An aspartate in the middle of an acid-rich loop marks this site on a nuclear transport factor 2 family protein from Streptomyces. The binder is an antibody Fv. All structures and binding effects here are computed, not measured.

Target: MEPLRVVARLWERIEARDWEGVAALIAEDAVIEWPVSAERIVGRANFIAVNSDDGDADEKPVRVLRILADGDHVVTEVEVPQGHVLYRAVSLWTVRGGEIVGAREYWTSPGQDPAPRWRAGFVEPLAAD

Starting design: VH: QVQLVQSGAEVRKPGASVTVSCKTSGYIFTYRNIVWVRQAPGQGLEWMGVIYPNKGESYFAQKFKGRVTLTRDTSTSTVFMELSSLRSDDTAIYYCARESPIGFFLFTNPRLAFWGQGTLVTVSS VL: DIVMTQSPLSLPVTPGEAASISCRSSQSLVDYHGYNYLDWYLQKPGQSPQLLIYLASYRRTGVPHRFSGSGSGTEFTLKISRVEAEDVGVYYCMQNADWYTFGQGTKVEIK

Predicted starting complex, target first:
């Protein structure tokens, strides 16, 4: 639907490093929250300034693993490889009038969380290892 | 293409001040920070400070606090470095450089991917 | 402040031979995510510094493959597998973990 398509286009334009096209999808006063670092980005201009790059890195493409939508709310799961590190994010987007007006994003630490030894017999490694 | 073009060479007497400009192009000026680095004759590189052009905030290496002022003019996409109370050991080439993030959506520290051509400041007694 | 120490400070080389430059930091440059905040710059005679290697081991786009960076924590190395005449200049390591600090420079020249 329209909200799902807006967010899918966001990631397509980020991958293409089309920052003007990304800006066109973001409301001027959008707020993006980052709870893991205890930060928030206020406004379209700050979102682009923080999240754009010059494109001179030889990075693997962004992988959109999942997009789910319910009305104005869209959830994405993505992988973003950066050098030797694989970032993963779950983002909760709010879309109104064809624009992203806000988000809450959980960017994981690139390293593994410590796994306590007591549960080793009950789990398996992720297949990507 | 990103370019940083600095003002021409300057000669000053001890005790004076000097201002070096750094005009940027090829990107949105307020989106990236500008650092200043100097190099005395026959010496290595020395970081002086950084300006955040969106709000005009500046941070300095301890050695230069109180003597360096960094300002910007967003209408001309230009950063200015003023060094006051000049001494003969301030004779150096002064470079502006732009911070460049590594990737997007990420919290990596920046690299210095783009440099101005340098400005020779000579302080003669 | 993080102090960066390079060795050697002067490195005369014969064209076609390998060169190796060491850089040591007074503190670990690795962050929580495993990034080593160590860059290498080349300043050719009469020119501005130019970025060669970032995050200890990644080549900037367009940098020849004969340049390679390695190391982690406090000890880092830049290697040039076959030195060419165009490689002459002063090589600087720079930490960017806590603002910026450059090493003293290593002058590479043809002997």
């Amino acid at each position: 639907m329209e909200p799902l398509r807006v967010v899918a286009r966001l990631w397509e334009r980020i991958e293409a490093r089309d920052w003007e096209g990304v800006a066109a999808l973001i409301a001027e006063d959008a707020v993006i929250e980052w709870p893991v670092s205890a930060e928030r980005i206020v406004g379209r201009a700050n979102f682009i300034a923080v999240n754009s790059d010059d494109g001179d890195a030889d990075e693997k493409p962004v992988r959109v693993l999942r997009i789910l939508a319910d009305g104005d709310h869209v959830v994405t799961e993505v992988e973003v490889p950066q050098g030797h590190v694989l970032y993963r994010a779950v983002s909760l987007w709010t879309v109104r009038g064809g624009e992203i007006v806000g988000a809450r994003e959980y960017w994981t630490s690139p390293g593994q969380d410590p796994a306590p030894r007591w549960r080793a017999g009950f789990v398996e490694p992720l297949a990507a290892d | 293409q990103v370019q940083l073009v600095q003002s021409g060479a300057e000669v000053r007497k001890p005790g004076a001040s000097v201002t070096v400009s750094c005009k940027t192009s090829g990107y949105i000026f307020t989106y990236r920070n500008i650092v200043w680095v100097r190099q005395a004759p026959g010496q290595g590189l020395e970081w002086m400070g950084v300006i955040y052009p969106n709000k005009g905030e500046s941070y300095f290496a301890q050695k230069f606090k109180g003597r360096v002022t960094l300002t910007r003019d967003t209408s001309t996409s230009t950063v200015f470095m003023e060094l006051s109370s000049l001494r003969s050991d301030d004779t150096a080439i002064y470079y502006c450089a732009r911070e460049s993030p590594i990737g997007f959506f990420l919290f990596t520290n920046p690299r210095l991917a783009f440099w101005g051509q340098g400005t020779l400041v000579t302080v003669s007694s | 402040d993080i102090v960066m120490t390079q060795s050697p400070l002067s490195l005369p080389v014969t064209p076609g031979e390998a060169a190796s430059i060491s850089c040591r930091s007074s503190q670990s440059l690795v962050d929580y995510h495993g990034y080593n905040y160590l860059d290498w710059y080349l300043q050719k005679p009469g020119q501005s510094p130019q970025l060669l290697i970032y995050l200890a081991s990644y080549r900037r786009t367009g940098v020849p493959h004969r340049f390679s960076g390695s190391g982690s924590g406090t000890e880092f190395t830049l290697k040039i597998s076959r030195v060419e005449a165009e490689d002459v200049g002063v090589y600087y390591c720079m930490q960017n973990a806590d603002w910026y600090t450059f090493g003293q420079g290593t002058k590479v020249e043809i002997k």

Numbering runs sequentially along each chain, following no antibody scheme. Binder residues carry VH or VL, and all others are the target's. Each mutant is compared with the parent, the best design so far.

VH Y31 rests on I48 and A49, while VL Y35 contacts H84, V85 and Y87, hydrogen-bonding to Y87. What is expected of VH Y31F with VL Y35F?

Prediction: Likely improved, making this the parent. Both rings keep their places, though VL F35 loses Y87. The contacts do not explain the gain.

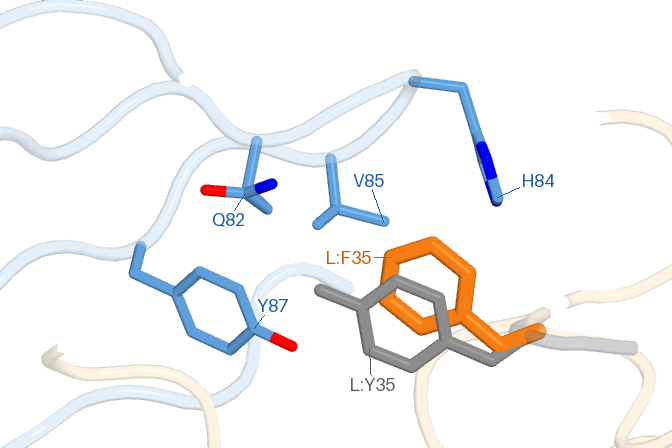
VL Y35F near target H84, V85 and Y87, with the old side chain gray, the new orange and the target blue. Dashes in these pictures mark polar contacts in a single prediction; a bond that most other predictions lack is treated as absent in the text.

The backbone of VL G34 hydrogen-bonds to H84. Is VL G34W a gain, a loss or neutral?

Prediction: Neutral. The bond survives, and the indole finds no partner.

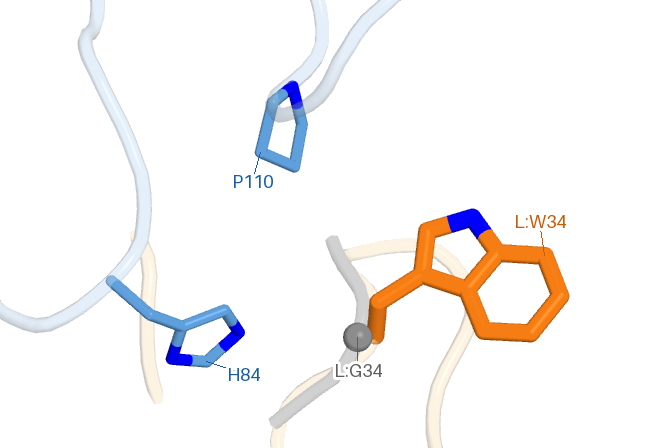
VL G34W near target H84 and P110.

VH F105 touches W11, N51 and W107, VH L106 has no steady partner, and VL Y54 grazes D58. Would VH F105L/L106I with VL Y54F lose grip?

Prediction: No, it holds about the same. VH L105 meets Y87, W107 and Q82, VH I106 reaches V50, and VL F54 grazes A57. One hydrophobic arrangement seems to replace another.

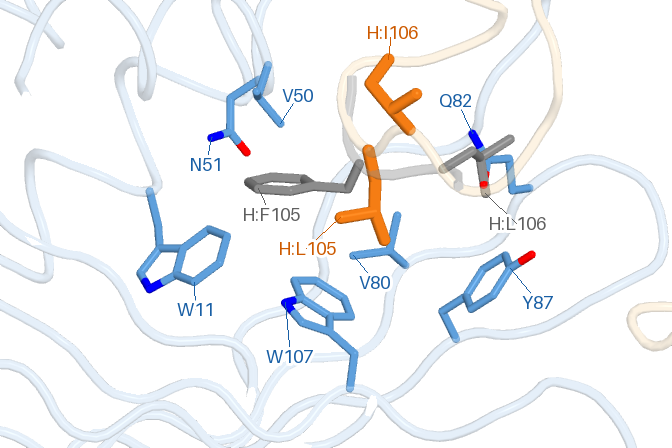
VH F105L/L106I near target W11, V50, Y87 and W107.

VH P101, in CDR-H3, only brushes S52. Briefly: VH P101K and binding?

Prediction: Improves it, and becomes the parent. The lysine hydrogen-bonds to the backbone of A49, V50 and S52, while its own backbone bonds to D54. The pose shifts, trading the VH R111 salt bridge to D56 for one from VH R32 to D54. Lysine probably suits the carbonyls at this helix end, and it supplies a backbone NH that proline lacks.

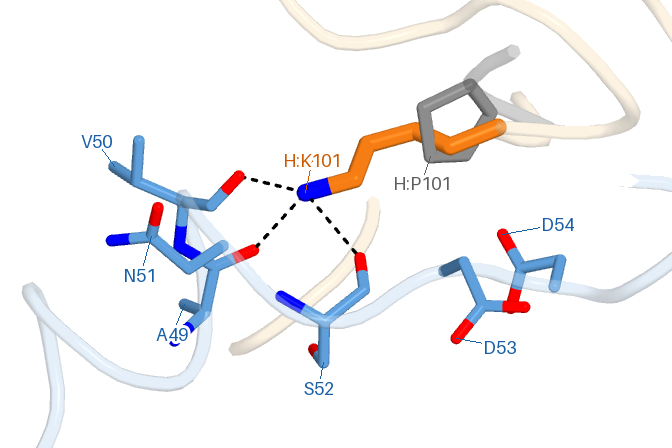
VH P101K near target A49, V50, S52 and D54.

VH S100 grazes D54, VH F105 now touches N51 and D53, and VL G34 brushes H84. How should VH S100L/F105L with VL G34S compare?

Prediction: Likely comparable. VH L100 lies against D54, VH L105 meets W34, W107 and Q82, and the VL S34 backbone bonds to H84. Losses nearby may offset these contacts.

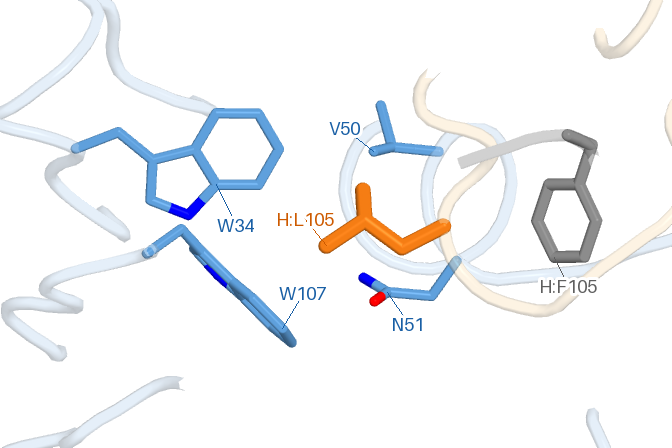
VH F105L near target W34, N51 and W107, with the old binder overlaid on the new pose.

VH L106 now leans on W107. Is VH L106F a gain, a loss or neutral?

Prediction: Neutral. The ring meets W34 and V50 instead, and its backbone bonds to Q82, apparently an even exchange.

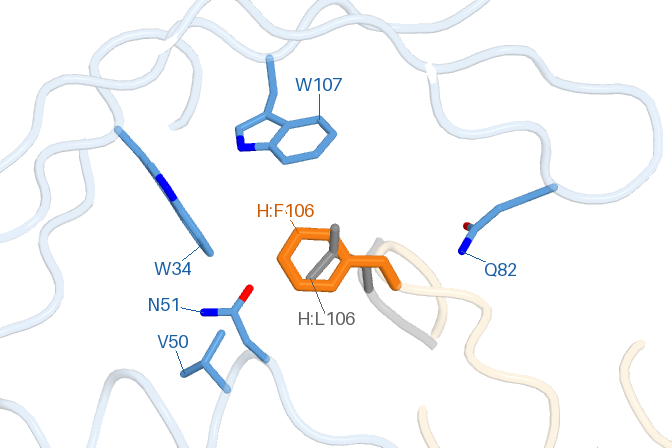
VH L106F near target W34, V50, Q82 and W107.

VH R32 and VH K101 bond to the backbone around S52 and to D54, and VH G103 pairs backbones with G55. Would VH R32N/K101F/G103F lose grip?

Prediction: Yes, it loosens greatly. VH N32 loses contact, VH F101 keeps only backbone pairing with D54, and VH F103 leaves G55 for Q82. Removing two cationic donors is a likely cause, though replacing the glycine may contribute.

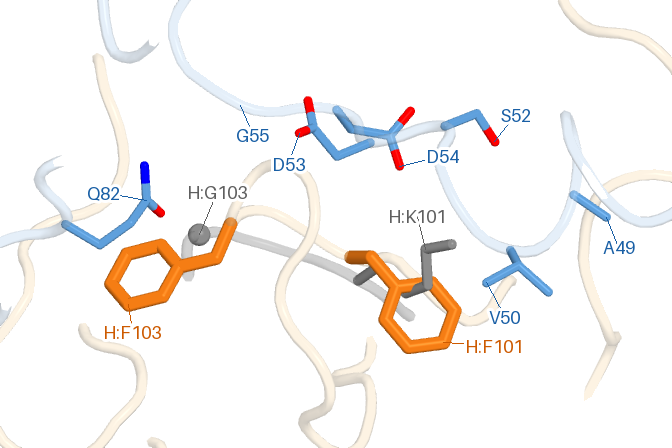
VH K101F/G103F near target A49, S52, D54, G55 and Q82.

VH F31 covers A45, I48 and A49, VH I102 touches D54 and D56, and VL Y32 touches S109. Briefly: VH F31Y/I102L with VL Y32G?

Prediction: Little effect. Both VH positions keep their partners, and the lost S109 contact seems dispensable.

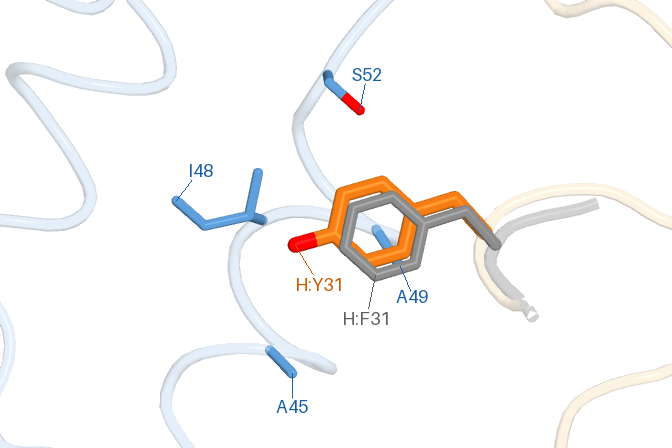
VH F31Y near target A45, I48 and A49.

VL T61 hydrogen-bonds to D56 through side chain and backbone. What is expected of VL T61K?

Prediction: Likely comparable. The lysine keeps the backbone bond and lies against D56 without forming a salt bridge. Positive charge near an acid is apparently not enough.

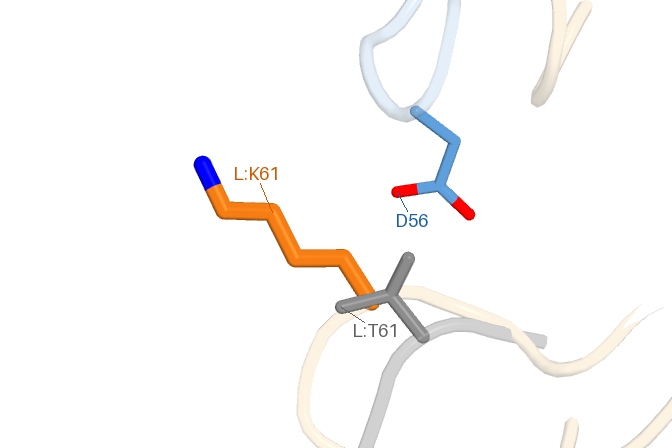
VL T61K near target D56.

VH G103 pairs with G55, VL G34 brushes H84, and VL F35 covers H84 and V85. Is VH G103T with VL G34D/F35R a gain, a loss or neutral?

Prediction: A large loss. VH T103 leaves G55 for E59 and Q82, VL D34 touches nothing steadily, and VL R35 only grazes Y87. Both the glycine's flexibility and the ring's packing may be missed.

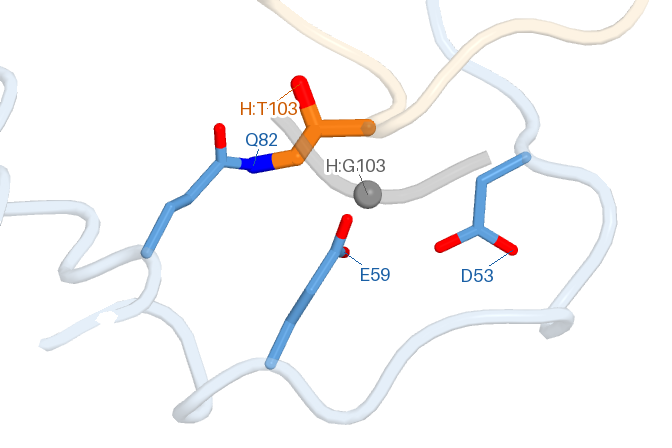
VH G103T near target D53, E59 and Q82, with the old binder overlaid on the new pose.

VH N54 hydrogen-bonds to N46, VL F35 covers H84 and V85, and VL T61 bonds to D56. Would VH N54L with VL F35S/T61R lose grip?

Prediction: Yes, it loosens. VH L54 and VL S35 lose their partners, and VL R61 merely rests on D56. A new salt bridge from VL R60 to D56 apparently cannot compensate. Suspicion again falls on the missing ring, though it is not isolated.

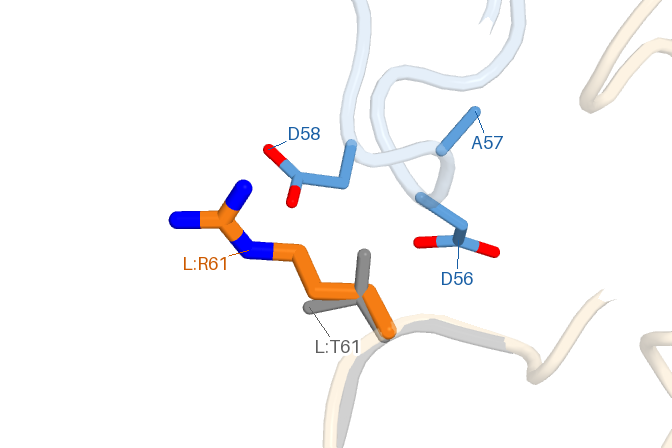
VL T61R near target D56, A57 and D58, with the old binder overlaid on the new pose.

VH I102 touches D54 and D56, VH F107 sits against Y87 and W107, and VL Y32 touches S109. Briefly: VH I102L/F107S with VL Y32E?

Prediction: Impairs binding. VH L102 keeps only D54, VH S107 trades aromatic packing for a hydrogen bond to Y87, and VL E32 loses contact. The other two positions tolerated change earlier, so VH F107S is the likelier cause, although the added acid may matter.

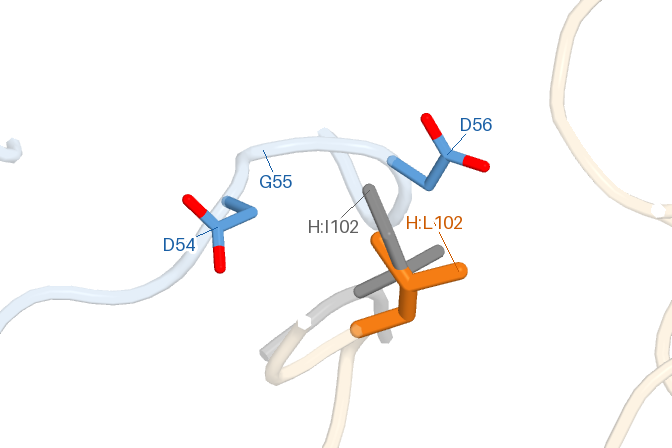
VH I102L near target D54, G55 and D56.

VH R98 forms a salt bridge with D54, VH F104 touches Q82 and G83, and VL Y32 touches S109. How should VH R98Y/F104M with VL Y32H compare?

Prediction: Likely comparable. VH Y98 hydrogen-bonds to D54 and rests against it, perhaps standing in for the salt bridge. VH M104 keeps Q82, and VL H32 grazes P110.

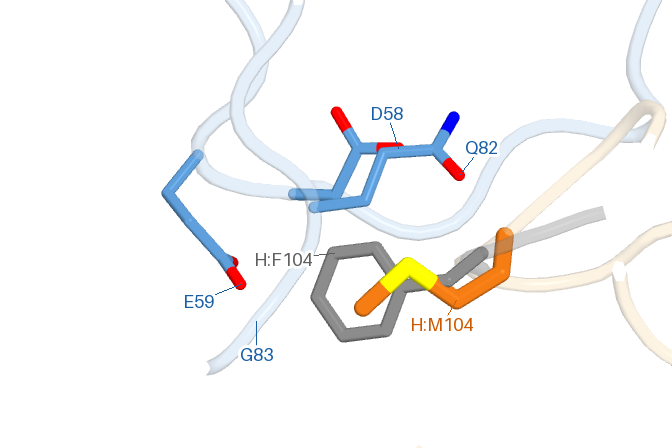
VH F104M near target Q82 and G83.

VH R32 and VH R98 both form salt bridges with D54, and VH R32 also bonds to the A49 and S52 backbone. Is VH R32K/R98E a gain, a loss or neutral?

Prediction: Loss. VH K32 keeps only the salt bridge, VH E98 puts negative charge beside D54, and VH K101 loses its bonds to V50 and S52. Repulsion and lost hydrogen bonds plausibly share the cost.

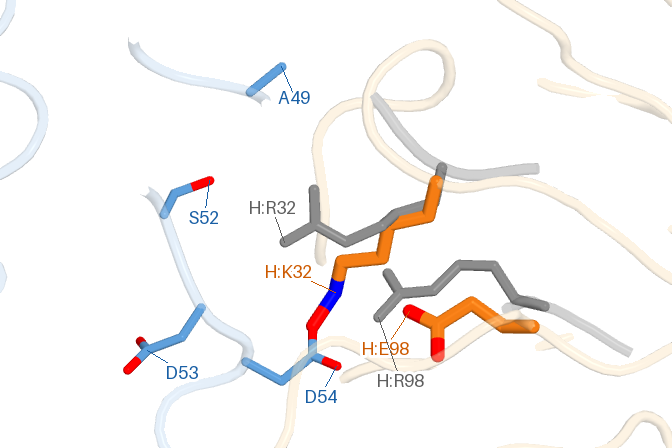
VH R32K/R98E near target A49, S52 and D54.

VH F31 covers A45, I48 and A49, and VL Y32 touches S109. Would VH F31Y with VL Y32G lose grip?

Prediction: No, it stays about the same. S109 is released, while VH Y31 keeps the same partners, suggesting that either ring serves on this helix.

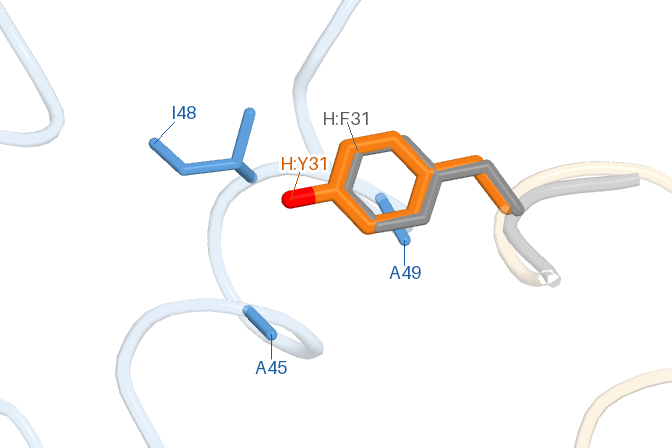
VH F31Y near target A45, I48 and A49.

VH F105 touches N51 and D53. Briefly: VH F105I and binding?

Prediction: Little effect. Isoleucine keeps only D53, so the ring seems unnecessary in this parent.

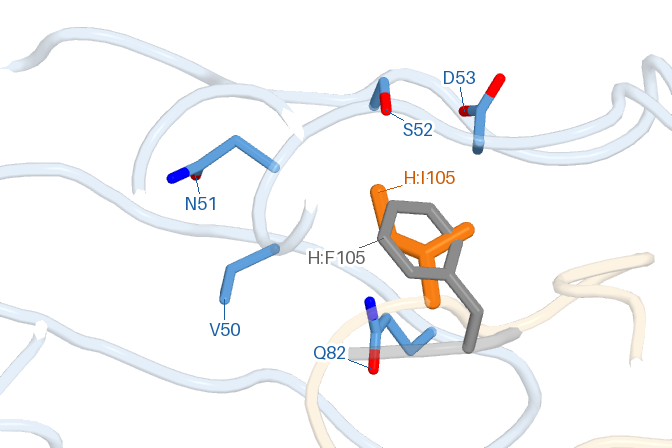
VH F105I near target N51 and D53.

VH G56 and VH A113 have no steady partners, and VH F104 touches Q82 and G83. What is expected of VH G56D/F104R/A113K?

Prediction: Likely improved, making this the parent. VH R104 settles among I14, R17, W19 and D53, bonds to the I14 and E15 backbone, and forms salt bridges with E15 and E59, despite the like charge of R17. VH K113 pairs with D56, while VH D56 makes no steady contact. The new cations probably suit this acidic surface, but no substitution is tested alone.

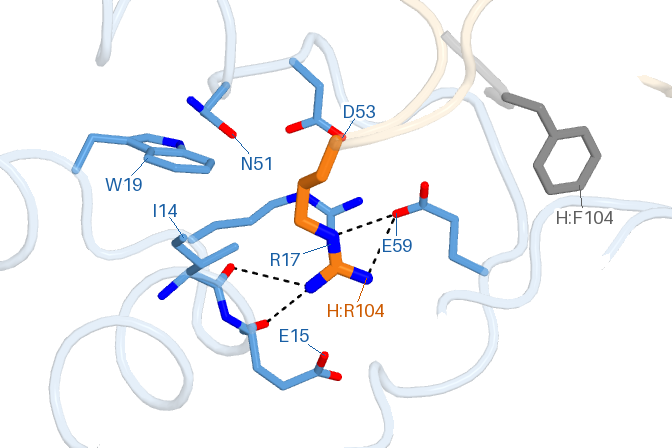
VH F104R near target I14, E15, R17, W19 and E59, with the old binder overlaid on the new pose.

This mutant is the overall best, carrying VH Y31F/G56D/P101K/F104R/A113K and VL Y35F. It is predicted to bind far better than the start, with a confidently modelled interface.

Final design: VH: QVQLVQSGAEVRKPGASVTVSCKTSGYIFTFRNIVWVRQAPGQGLEWMGVIYPNKDESYFAQKFKGRVTLTRDTSTSTVFMELSSLRSDDTAIYYCARESKIGRFLFTNPRLKFWGQGTLVTVSS VL: DIVMTQSPLSLPVTPGEAASISCRSSQSLVDYHGFNYLDWYLQKPGQSPQLLIYLASYRRTGVPHRFSGSGSGTEFTLKISRVEAEDVGVYYCMQNADWYTFGQGTKVEIK

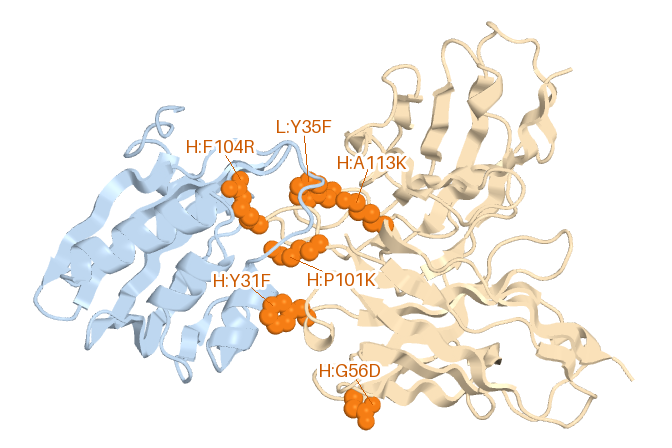
The final complex, with the target pale blue, the binder pale orange and the changed side chains as orange spheres.

The predictions favor cationic donors placed where they can bond: VH R32 and VH K101 at the backbone from A49 to S52, VH R104 at E15 and E59, and VH K113 at D56. At VH position 98, arginine or tyrosine can serve D54.

Around these, they favor aromatic rings at VH 31 against I48 and A49, at VH 107 against Y87 and W107, and at VL 35 against H84 and V85. VH 105 and VH 106 accept different hydrophobic side chains, and VL 32 appears to contribute little.

The things to avoid, all inferred from combined substitutions, are an acid beside D54, loss of the donors at VH 32 and VH 101, a larger residue replacing VH G103, and polar replacements for VH F107 or VL F35.